The binder covers a patch of β-strands and adjoining loops on a DUF736 domain-containing protein from Alphaproteobacteria. Aromatic and aliphatic side chains lie along the strands, while the loops carry several charged residues.

Target sequence: MSIIGTFTPTKDGGWTGTIRTLTIDVKARFVPNDNRDNDRAPDFRVFAGRSELGAAWRERTSGENPRDYLSVRLDDPSMVEPISAAMFEAADGGMAQLVWTRRRLE

Starting design, an 80-residue minibinder: SKQDSARISYDEFVDFMEELAEAGMGSRRERALIKRLRAMLDQYEGEMTGRDFFRLMRRVGMEAASADLFIAIYVVFNKN

Co-folded model of the target and the binder:
């Protein structure tokens, strides 16, 4: 597991920050997607400058004390494969971390 | 397989909790508590459940909100 991005909230209800991996180092924005005509539409669109890098969906953990998070998918022609990640807001608010893990195959 | 084959080990997750705390995800107090949690985890024998892990976090003095956050991250990345 690794942190691949750090974000702070924006006034429009989105997030702004940086995505950093060995091959990616960009400023990025999570922009609220107000045009959601179906259940599969993302809640946020993710941009680096004018390039759309991906999307995010609000999700909720199961269990007794469910917690909201964002399921994030990043995909760009320069990537070998799409990046699947999750973003969690800090317990005291004011920031969020974009977290990635590679699952082992058995 | 359910719980075993998809799980990140609790040792690996505690390493990540330290990274999250250093990156501002937790409070300064929590960084010290995570070190105590690792010591307790090293002495834990048998199979640990998520409920056991939550209990250890609370035993070292972690606030409930922070413990819930870490459990949520663990659950998301262990297919729950």
């Amino acid at each position: 597991m690794s942190i691949i991005g750090t974000f702070t909230p924006t006034k429009d209800g989105g997030w702004t920050g940086t995505i950093r991996t060995l091959t990616i180092d960009v400023k990025a924005r999570f922009v609220p997607n107000d045009n959601r005509d179906n259940d599969r539409a993302p809640d946020f669109r993710v941009f680096a400058g004018r390039s759309e890098l991906g999307a995010a969906w609000r999700e909720r953990t199961s269990g007794e004390n469910p917690r909201d998070y964002l399921s994030v998918r990043l995909d760009d022609p320069s990537m070998v494969e799409p990046i699947s990640a999750a973003m969690f807001e800090a317990a005291d608010g004011g920031m969020a971390q974009l977290v990635w893990t590679r699952r082992r195959l058995e | 397989s359910k719980q075993d084959s998809a799980r990140i080990s609790y040792d690996e997750f505690v390493d990540f909790m330290e990274e999250l705390a250093e990156a501002g995800m937790g409070s300064r107090r929590e960084r010290a508590l995570i070190k105590r949690l690792r010591a307790m985890l090293d002495q834990y024998e048998g199979e640990m459940t998520g409920r056991d892990f939550f209990r250890l976090m609370r035993r070292v003095g972690m606030e409930a909100a922070s413990a819930d956050l870490f459990i949520a991250i663990y659950v998301v990345f262990n297919k729950n």

At the outset, the binder's first helix lies against target Met1, Ser2, Ile3, Gln97 and Val99, and the following loop reaches target Phe88 and Ala90. Its fourth helix runs across target Arg67, Tyr69, Phe88 and Val99. All structures and outcomes here are computed rather than measured: each interface is modelled, then assessed to predict the effect on binding. Each step makes one or two swaps in the working design, the best binder so far.

## Step 1: A6Q

A6Q leaves predicted affinity about the same. In a binder loop, Ala6 only grazes target Arg103, whereas the longer glutamine rests against target Arg104. This contact brings no evident benefit, and alanine stays.

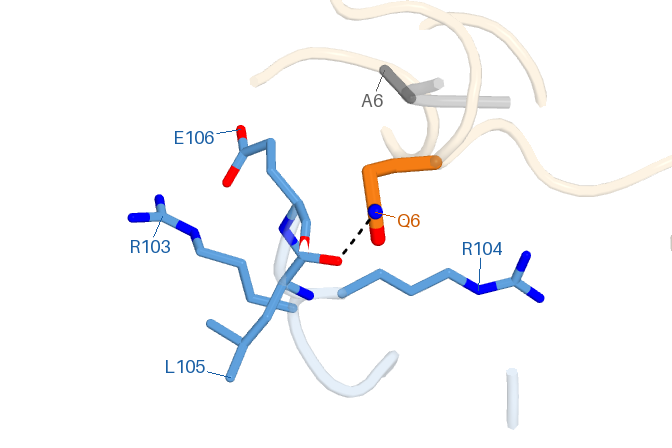
A6Q, with the old side chain in gray, the new one in orange, and target Arg103, Arg104, Leu105 and Glu106 in blue. Throughout, dashed lines are the polar contacts of just the one model drawn; the text counts only contacts that most of the models share.

## Step 2: A23Q

A23Q is predicted to impair binding. Ala23, in the binder's first helix, makes a backbone hydrogen bond to target Gln97; glutamine instead leans on target Ile3. A small side chain may allow the close backbone approach that the bond needs. The swap is dropped.

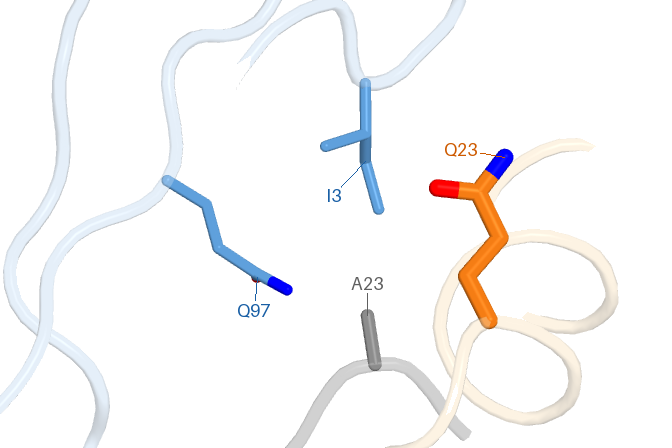
A23Q beside target Ile3 and Gln97.

## Step 3: I73T

I73T is predicted to destabilize the complex greatly. Ile73, in the binder's fourth helix, sits against target Phe88, and with threonine the binder cannot be placed reliably. A shorter, more polar side chain is plausibly a poor partner for that ring. Isoleucine remains.

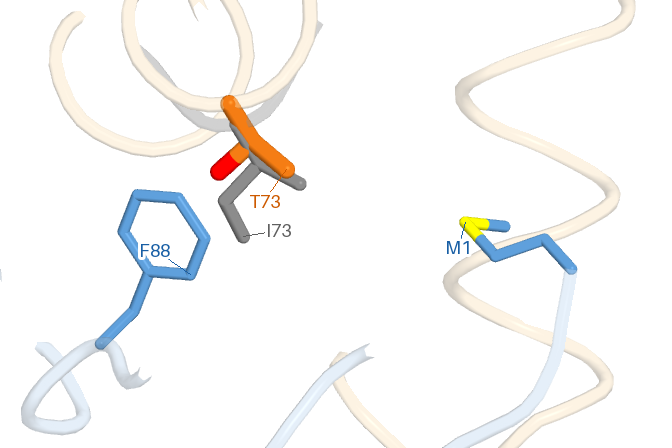
I73T with target Met1 and Phe88.

## Step 4: F16V and I73L

F16V with I73L comes out far behind in the prediction. Phe16, in the binder's first helix, spans target Met1, Ser2, Ile3 and Val99, while binder Ile73 meets target Phe88. The variant yields no dependable model of the complex, and the two effects cannot be separated. Neither swap is kept.

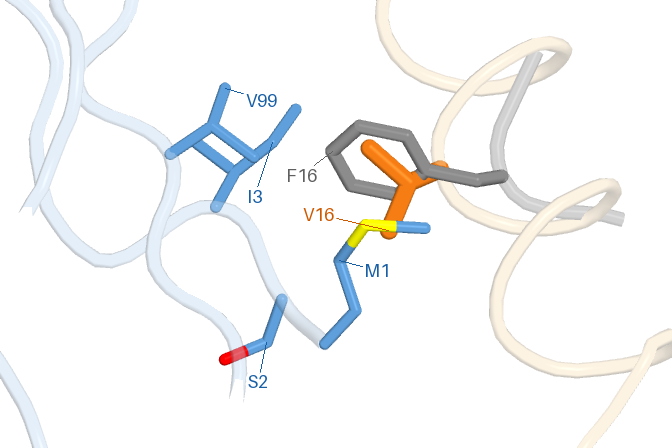
F16V among target Met1, Ser2, Ile3 and Val99.

## Step 5: F77M

F77M is predicted to stabilize the complex. On the binder's fourth helix, Phe77 touches target Met1, Ala86, Phe88, Val99, Trp100 and Thr101. Methionine retains Met1, Val99 and Thr101, and binder Asp68 gains a hydrogen bond to target Asn65. A flexible nonpolar chain may settle here more easily than a rigid ring, even with a smaller footprint. F77M enters the working design.

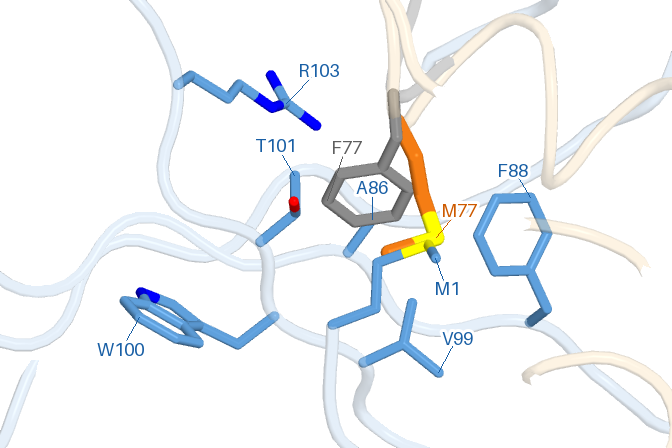
F77M amid target Met1, Ala86, Phe88, Val99, Trp100 and Thr101.

## Step 6: L69Y

With L69Y, predicted affinity decreases sharply. Leu69, on the binder's fourth helix, contacts target Arg67, Phe88 and Ala91. Tyrosine keeps Arg67 and hydrogen-bonds to the backbone of target Glu89, but leaves Phe88. Binder Met25 also shifts from that ring to target Met95, although binder Met77 reaches it. The hydrogen bond apparently cannot offset the rearranged packing, and leucine stays.

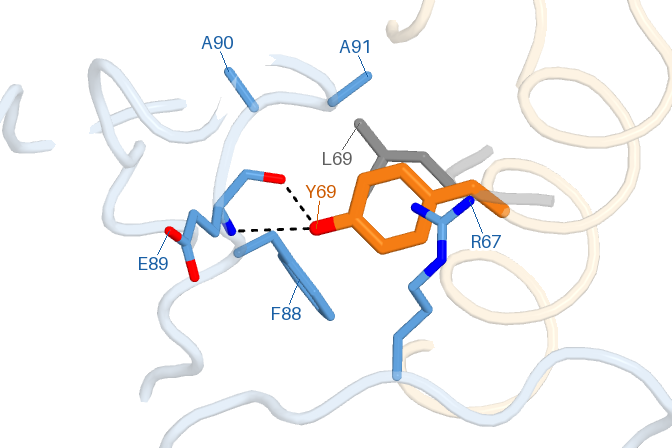
L69Y near target Arg67, Phe88, Glu89 and Ala91.

## Step 7: F16Y and A72L

The predicted effect of F16Y with A72L is strongly negative. Binder Tyr16 retains only target Met1, losing Ser2, Ile3 and Val99. On the fourth helix, binder Leu72 keeps alanine's contact with target Arg67 and adds Phe88, while binder Leu69 loses both. Either the added hydroxyl or crowding by the new leucine could be responsible. Both swaps are discarded.

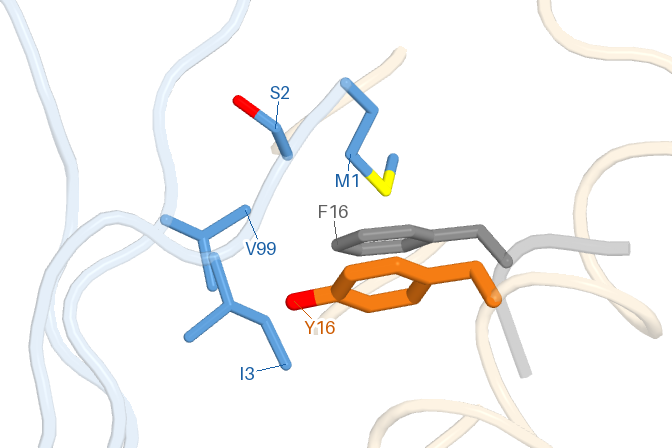
F16Y with target Met1, Ser2, Ile3 and Val99.

## Step 8: G24S and I73L

G24S with I73L is predicted to impair binding severely. Gly24, in a binder loop, only brushes target Ala90, Met95 and Gln97, and binder Ile73 lies on target Phe88. The variant's position on the target is uncertain. Suspicion falls on I73L, shared with step 4, though neither step isolates it. The working design is unchanged.

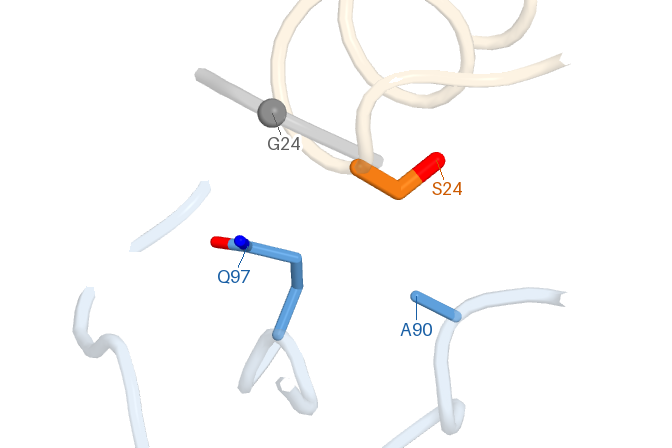
G24S beside target Ala90 and Gln97.

## Step 9: F16P

F16P comes out far behind in the prediction. Proline touches target Met1 but gives up Ser2, Ile3 and Val99, and binder Ile8 loses its own contact with Met1. Proline lacks both the ring's reach and a backbone amide hydrogen, so lost packing and a disturbed helix may both contribute. Phenylalanine is retained.

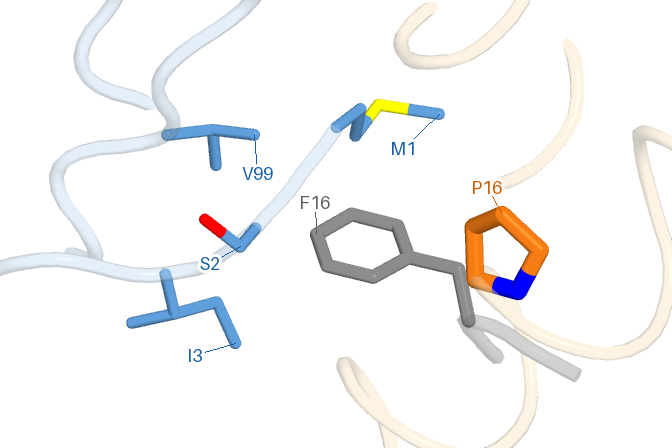
F16P among target Met1, Ser2, Ile3 and Val99.

## Step 10: L20M and K79E

Together, L20M and K79E greatly decrease predicted affinity. On the binder's first helix, Met20 keeps leucine's contact with target Ile3 and also touches Gln97. On the fourth, binder Lys79 skims target Tyr69 and Arg103, whereas glutamate finds no lasting partner. These contacts do not explain so large a loss, and the pair is dropped.

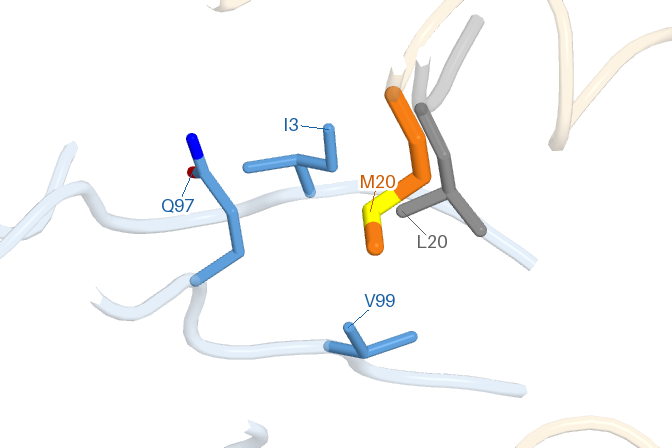
L20M with target Ile3, Gln97 and Val99.

## Step 11: F16L

F16L is predicted to destabilize the complex markedly. Binder Leu16 holds target Met1 and Val99 but loses Ser2 and Ile3. New contacts elsewhere, including binder Glu19 against target Ile3, do not compensate. Since leucine is also hydrophobic, the size and flat shape of phenylalanine probably matter, and it stays.

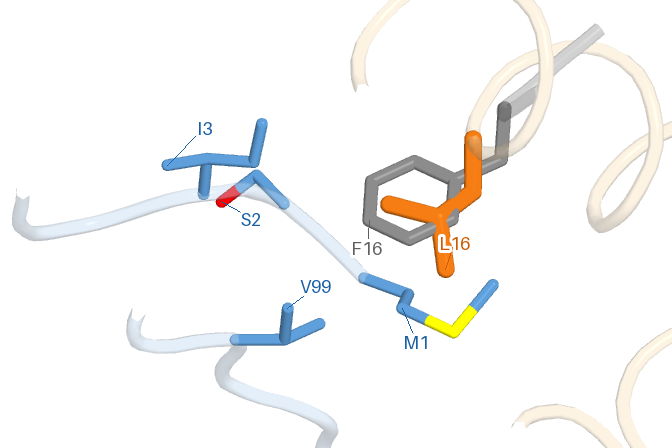
F16L beside target Met1, Ser2, Ile3 and Val99.

## Step 12: F16L and R51M

For F16L with R51M, the predicted effect is strongly negative. Binder Leu16 again misses target Ser2 and Ile3, and replacing Arg51 in the binder's third helix removes a salt bridge to target Glu64. F16L alone already carries a large penalty, so the cost of losing that bridge is unknown. Neither swap is adopted.

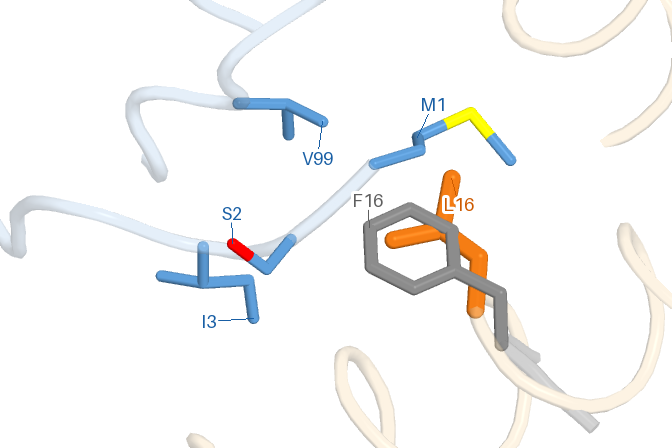
F16L with target Met1, Ser2, Ile3 and Val99.

## Step 13: G26A and N80Q

G26A with N80Q is predicted to improve binding. Both lie in binder loops. Position 26 has no persistent target contact before or after, and glutamine loses the faint contact of binder Asn80 with target Arg104. The contacts do not explain the gain, and neither swap can be credited alone. Both join the working design.

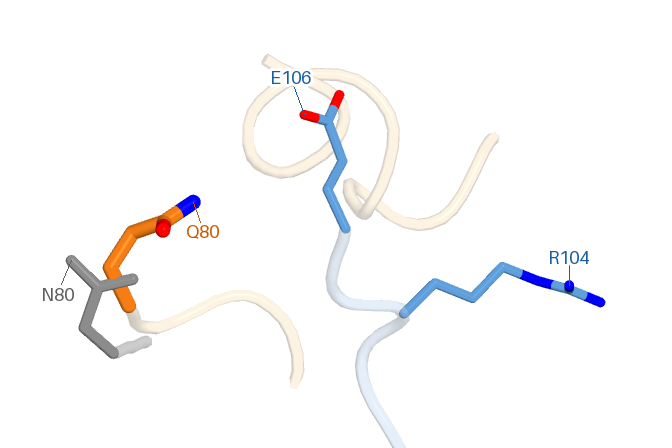
N80Q near target Arg104 and Glu106.

## Step 14: L20I and V76F

L20I with V76F brings a steep decrease in predicted affinity. Binder Ile20 still touches target Ile3. On the binder's fourth helix, Val76 meets target Tyr69 and Phe88; phenylalanine keeps Phe88 but trades Tyr69 for Ala85, Ala86 and Val99. Binder Phe13 also loses target Met1. The bulky ring may shift the binder, but its effect is not isolated. Both swaps are set aside.

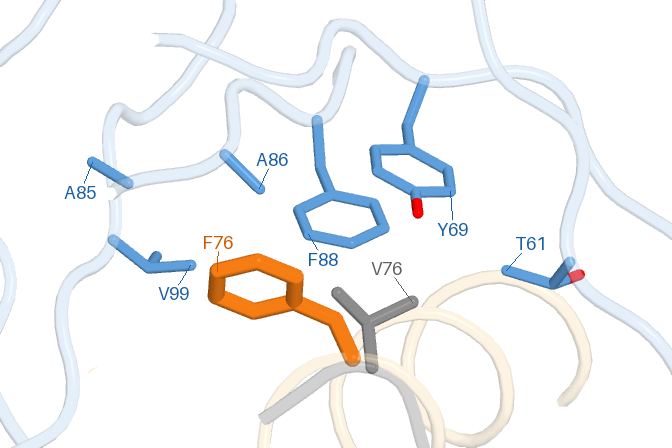
V76F among target Tyr69, Ala85, Ala86, Phe88 and Val99.

## Step 15: I73L

On its own, I73L is predicted to impair binding severely. Binder Ile73 rests on target Phe88, whereas leucine gives no trustworthy bound arrangement. This swap could therefore account for steps 4 and 8. Leucine preserves size and threonine preserves β-branching, yet neither substitutes, suggesting that the site needs isoleucine's shape and nonpolar bulk together. Isoleucine stays.

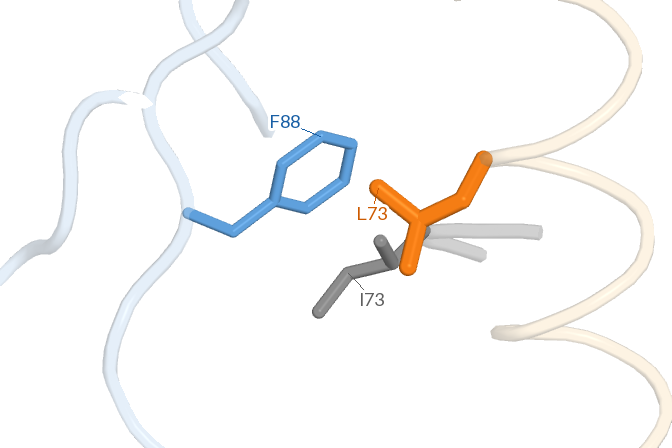
I73L beside target Phe88.

## Step 16: L20I

L20I comes out far behind in the prediction. The contact with target Ile3 survives, but binder Ala23 loses its hydrogen bond to target Gln97, and binder Met25 and Leu69 leave target Phe88 as binder Met77 reaches it. Branching nearer the backbone may displace the first helix and the following loop. The swap is dropped, and it could explain step 14 without any penalty from V76F.

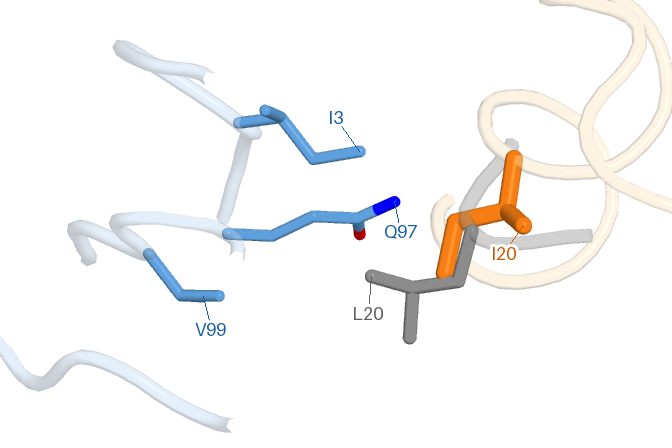
L20I with target Ile3, Gln97 and Val99.

## Step 17: M25L

The predicted effect of M25L is negative. From its loop, binder Met25 reaches target Phe88, Ala90 and Gln97; leucine keeps Ala90 and Gln97 but misses the ring. Methionine's longer, unbranched chain seems better able to span this site, and it is kept.

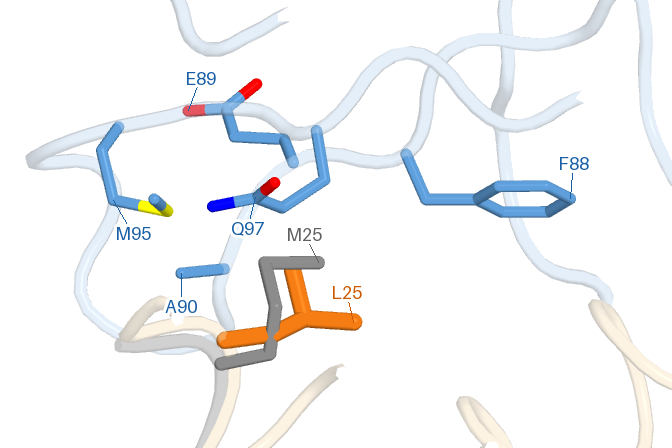
M25L near target Phe88, Ala90, Met95 and Gln97.

## Step 18: A72D

With A72D, predicted affinity increases. Binder Ala72 simply touches target Arg67, while aspartate adds a salt bridge to it and contacts target Thr61. Binder Ala23 and Met25 gain packing against target Gln97 and Glu89, respectively, while binder Asp68 leaves target Asn65 and binder Leu69 leaves target Phe88. Charge pairing is the likeliest source of the gain, and A72D is carried forward.

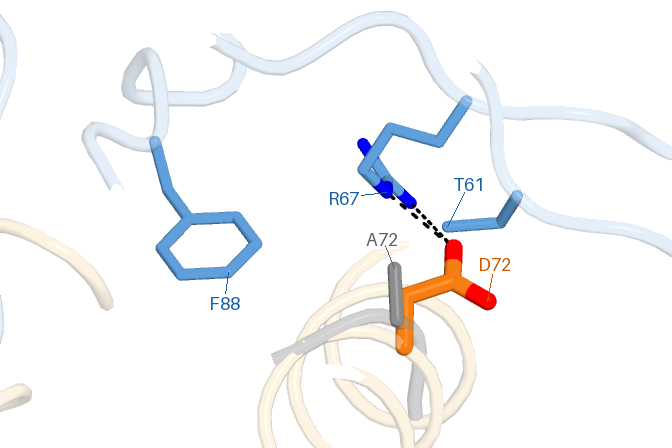
A72D with target Thr61, Arg67 and Phe88.

## Step 19: M77A

M77A is predicted to destabilize the complex. Binder Met77 contacts target Met1, Val99, Trp100 and Thr101, but alanine reaches only Met1. The salt bridge from binder Glu12 to target Arg104 also disappears. Taken with step 5, this suggests a site that needs filling but accommodates a flexible chain better than a ring. Methionine remains.

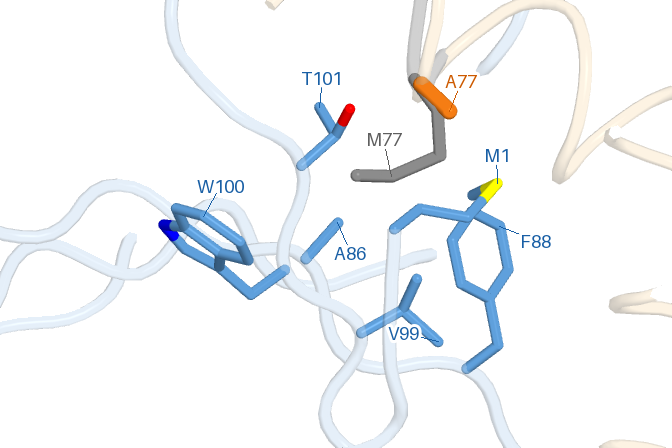
M77A amid target Met1, Val99, Trp100 and Thr101.

## The resulting design

The best design carries G26A, A72D, F77M and N80Q, and comes out far ahead of the starting design in the prediction.

Final sequence: SKQDSARISYDEFVDFMEELAEAGMASRRERALIKRLRAMLDQYEGEMTGRDFFRLMRRVGMEAASADLFIDIYVVMNKQ

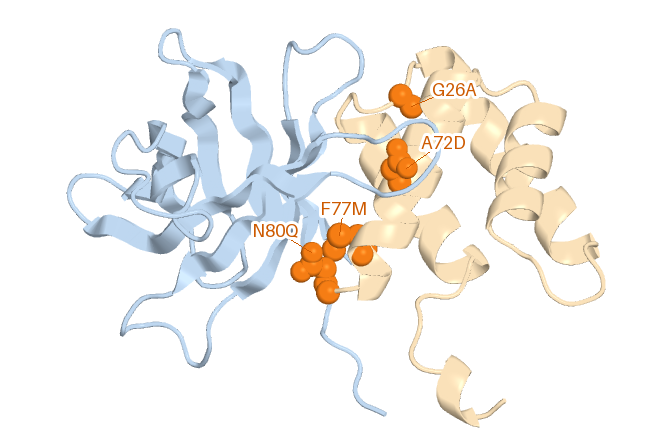
The whole final complex, with the target in pale blue, the binder in pale orange and side chains that differ from the start as orange spheres.

The predictions favor a closely fitted hydrophobic center. On the binder's first helix, that means phenylalanine at 16, over target Met1, Ser2, Ile3 and Val99; leucine at 20, against target Ile3; and a small residue at 23, whose backbone bonds to target Gln97. Target Phe88 is best met by isoleucine at binder position 73 and a long, flexible methionine at 25. Methionine also suits binder position 77, beside target Val99 and Thr101.

Toward the edge, the predictions favor aspartate at binder position 72 to pair with target Arg67, and leucine over tyrosine at binder position 69. They argue against shrinking binder residues 16 or 77, enlarging 23, or treating hydrophobic side chains as interchangeable: at binder positions 20 and 73, even exchanging leucine and isoleucine carries a large predicted cost.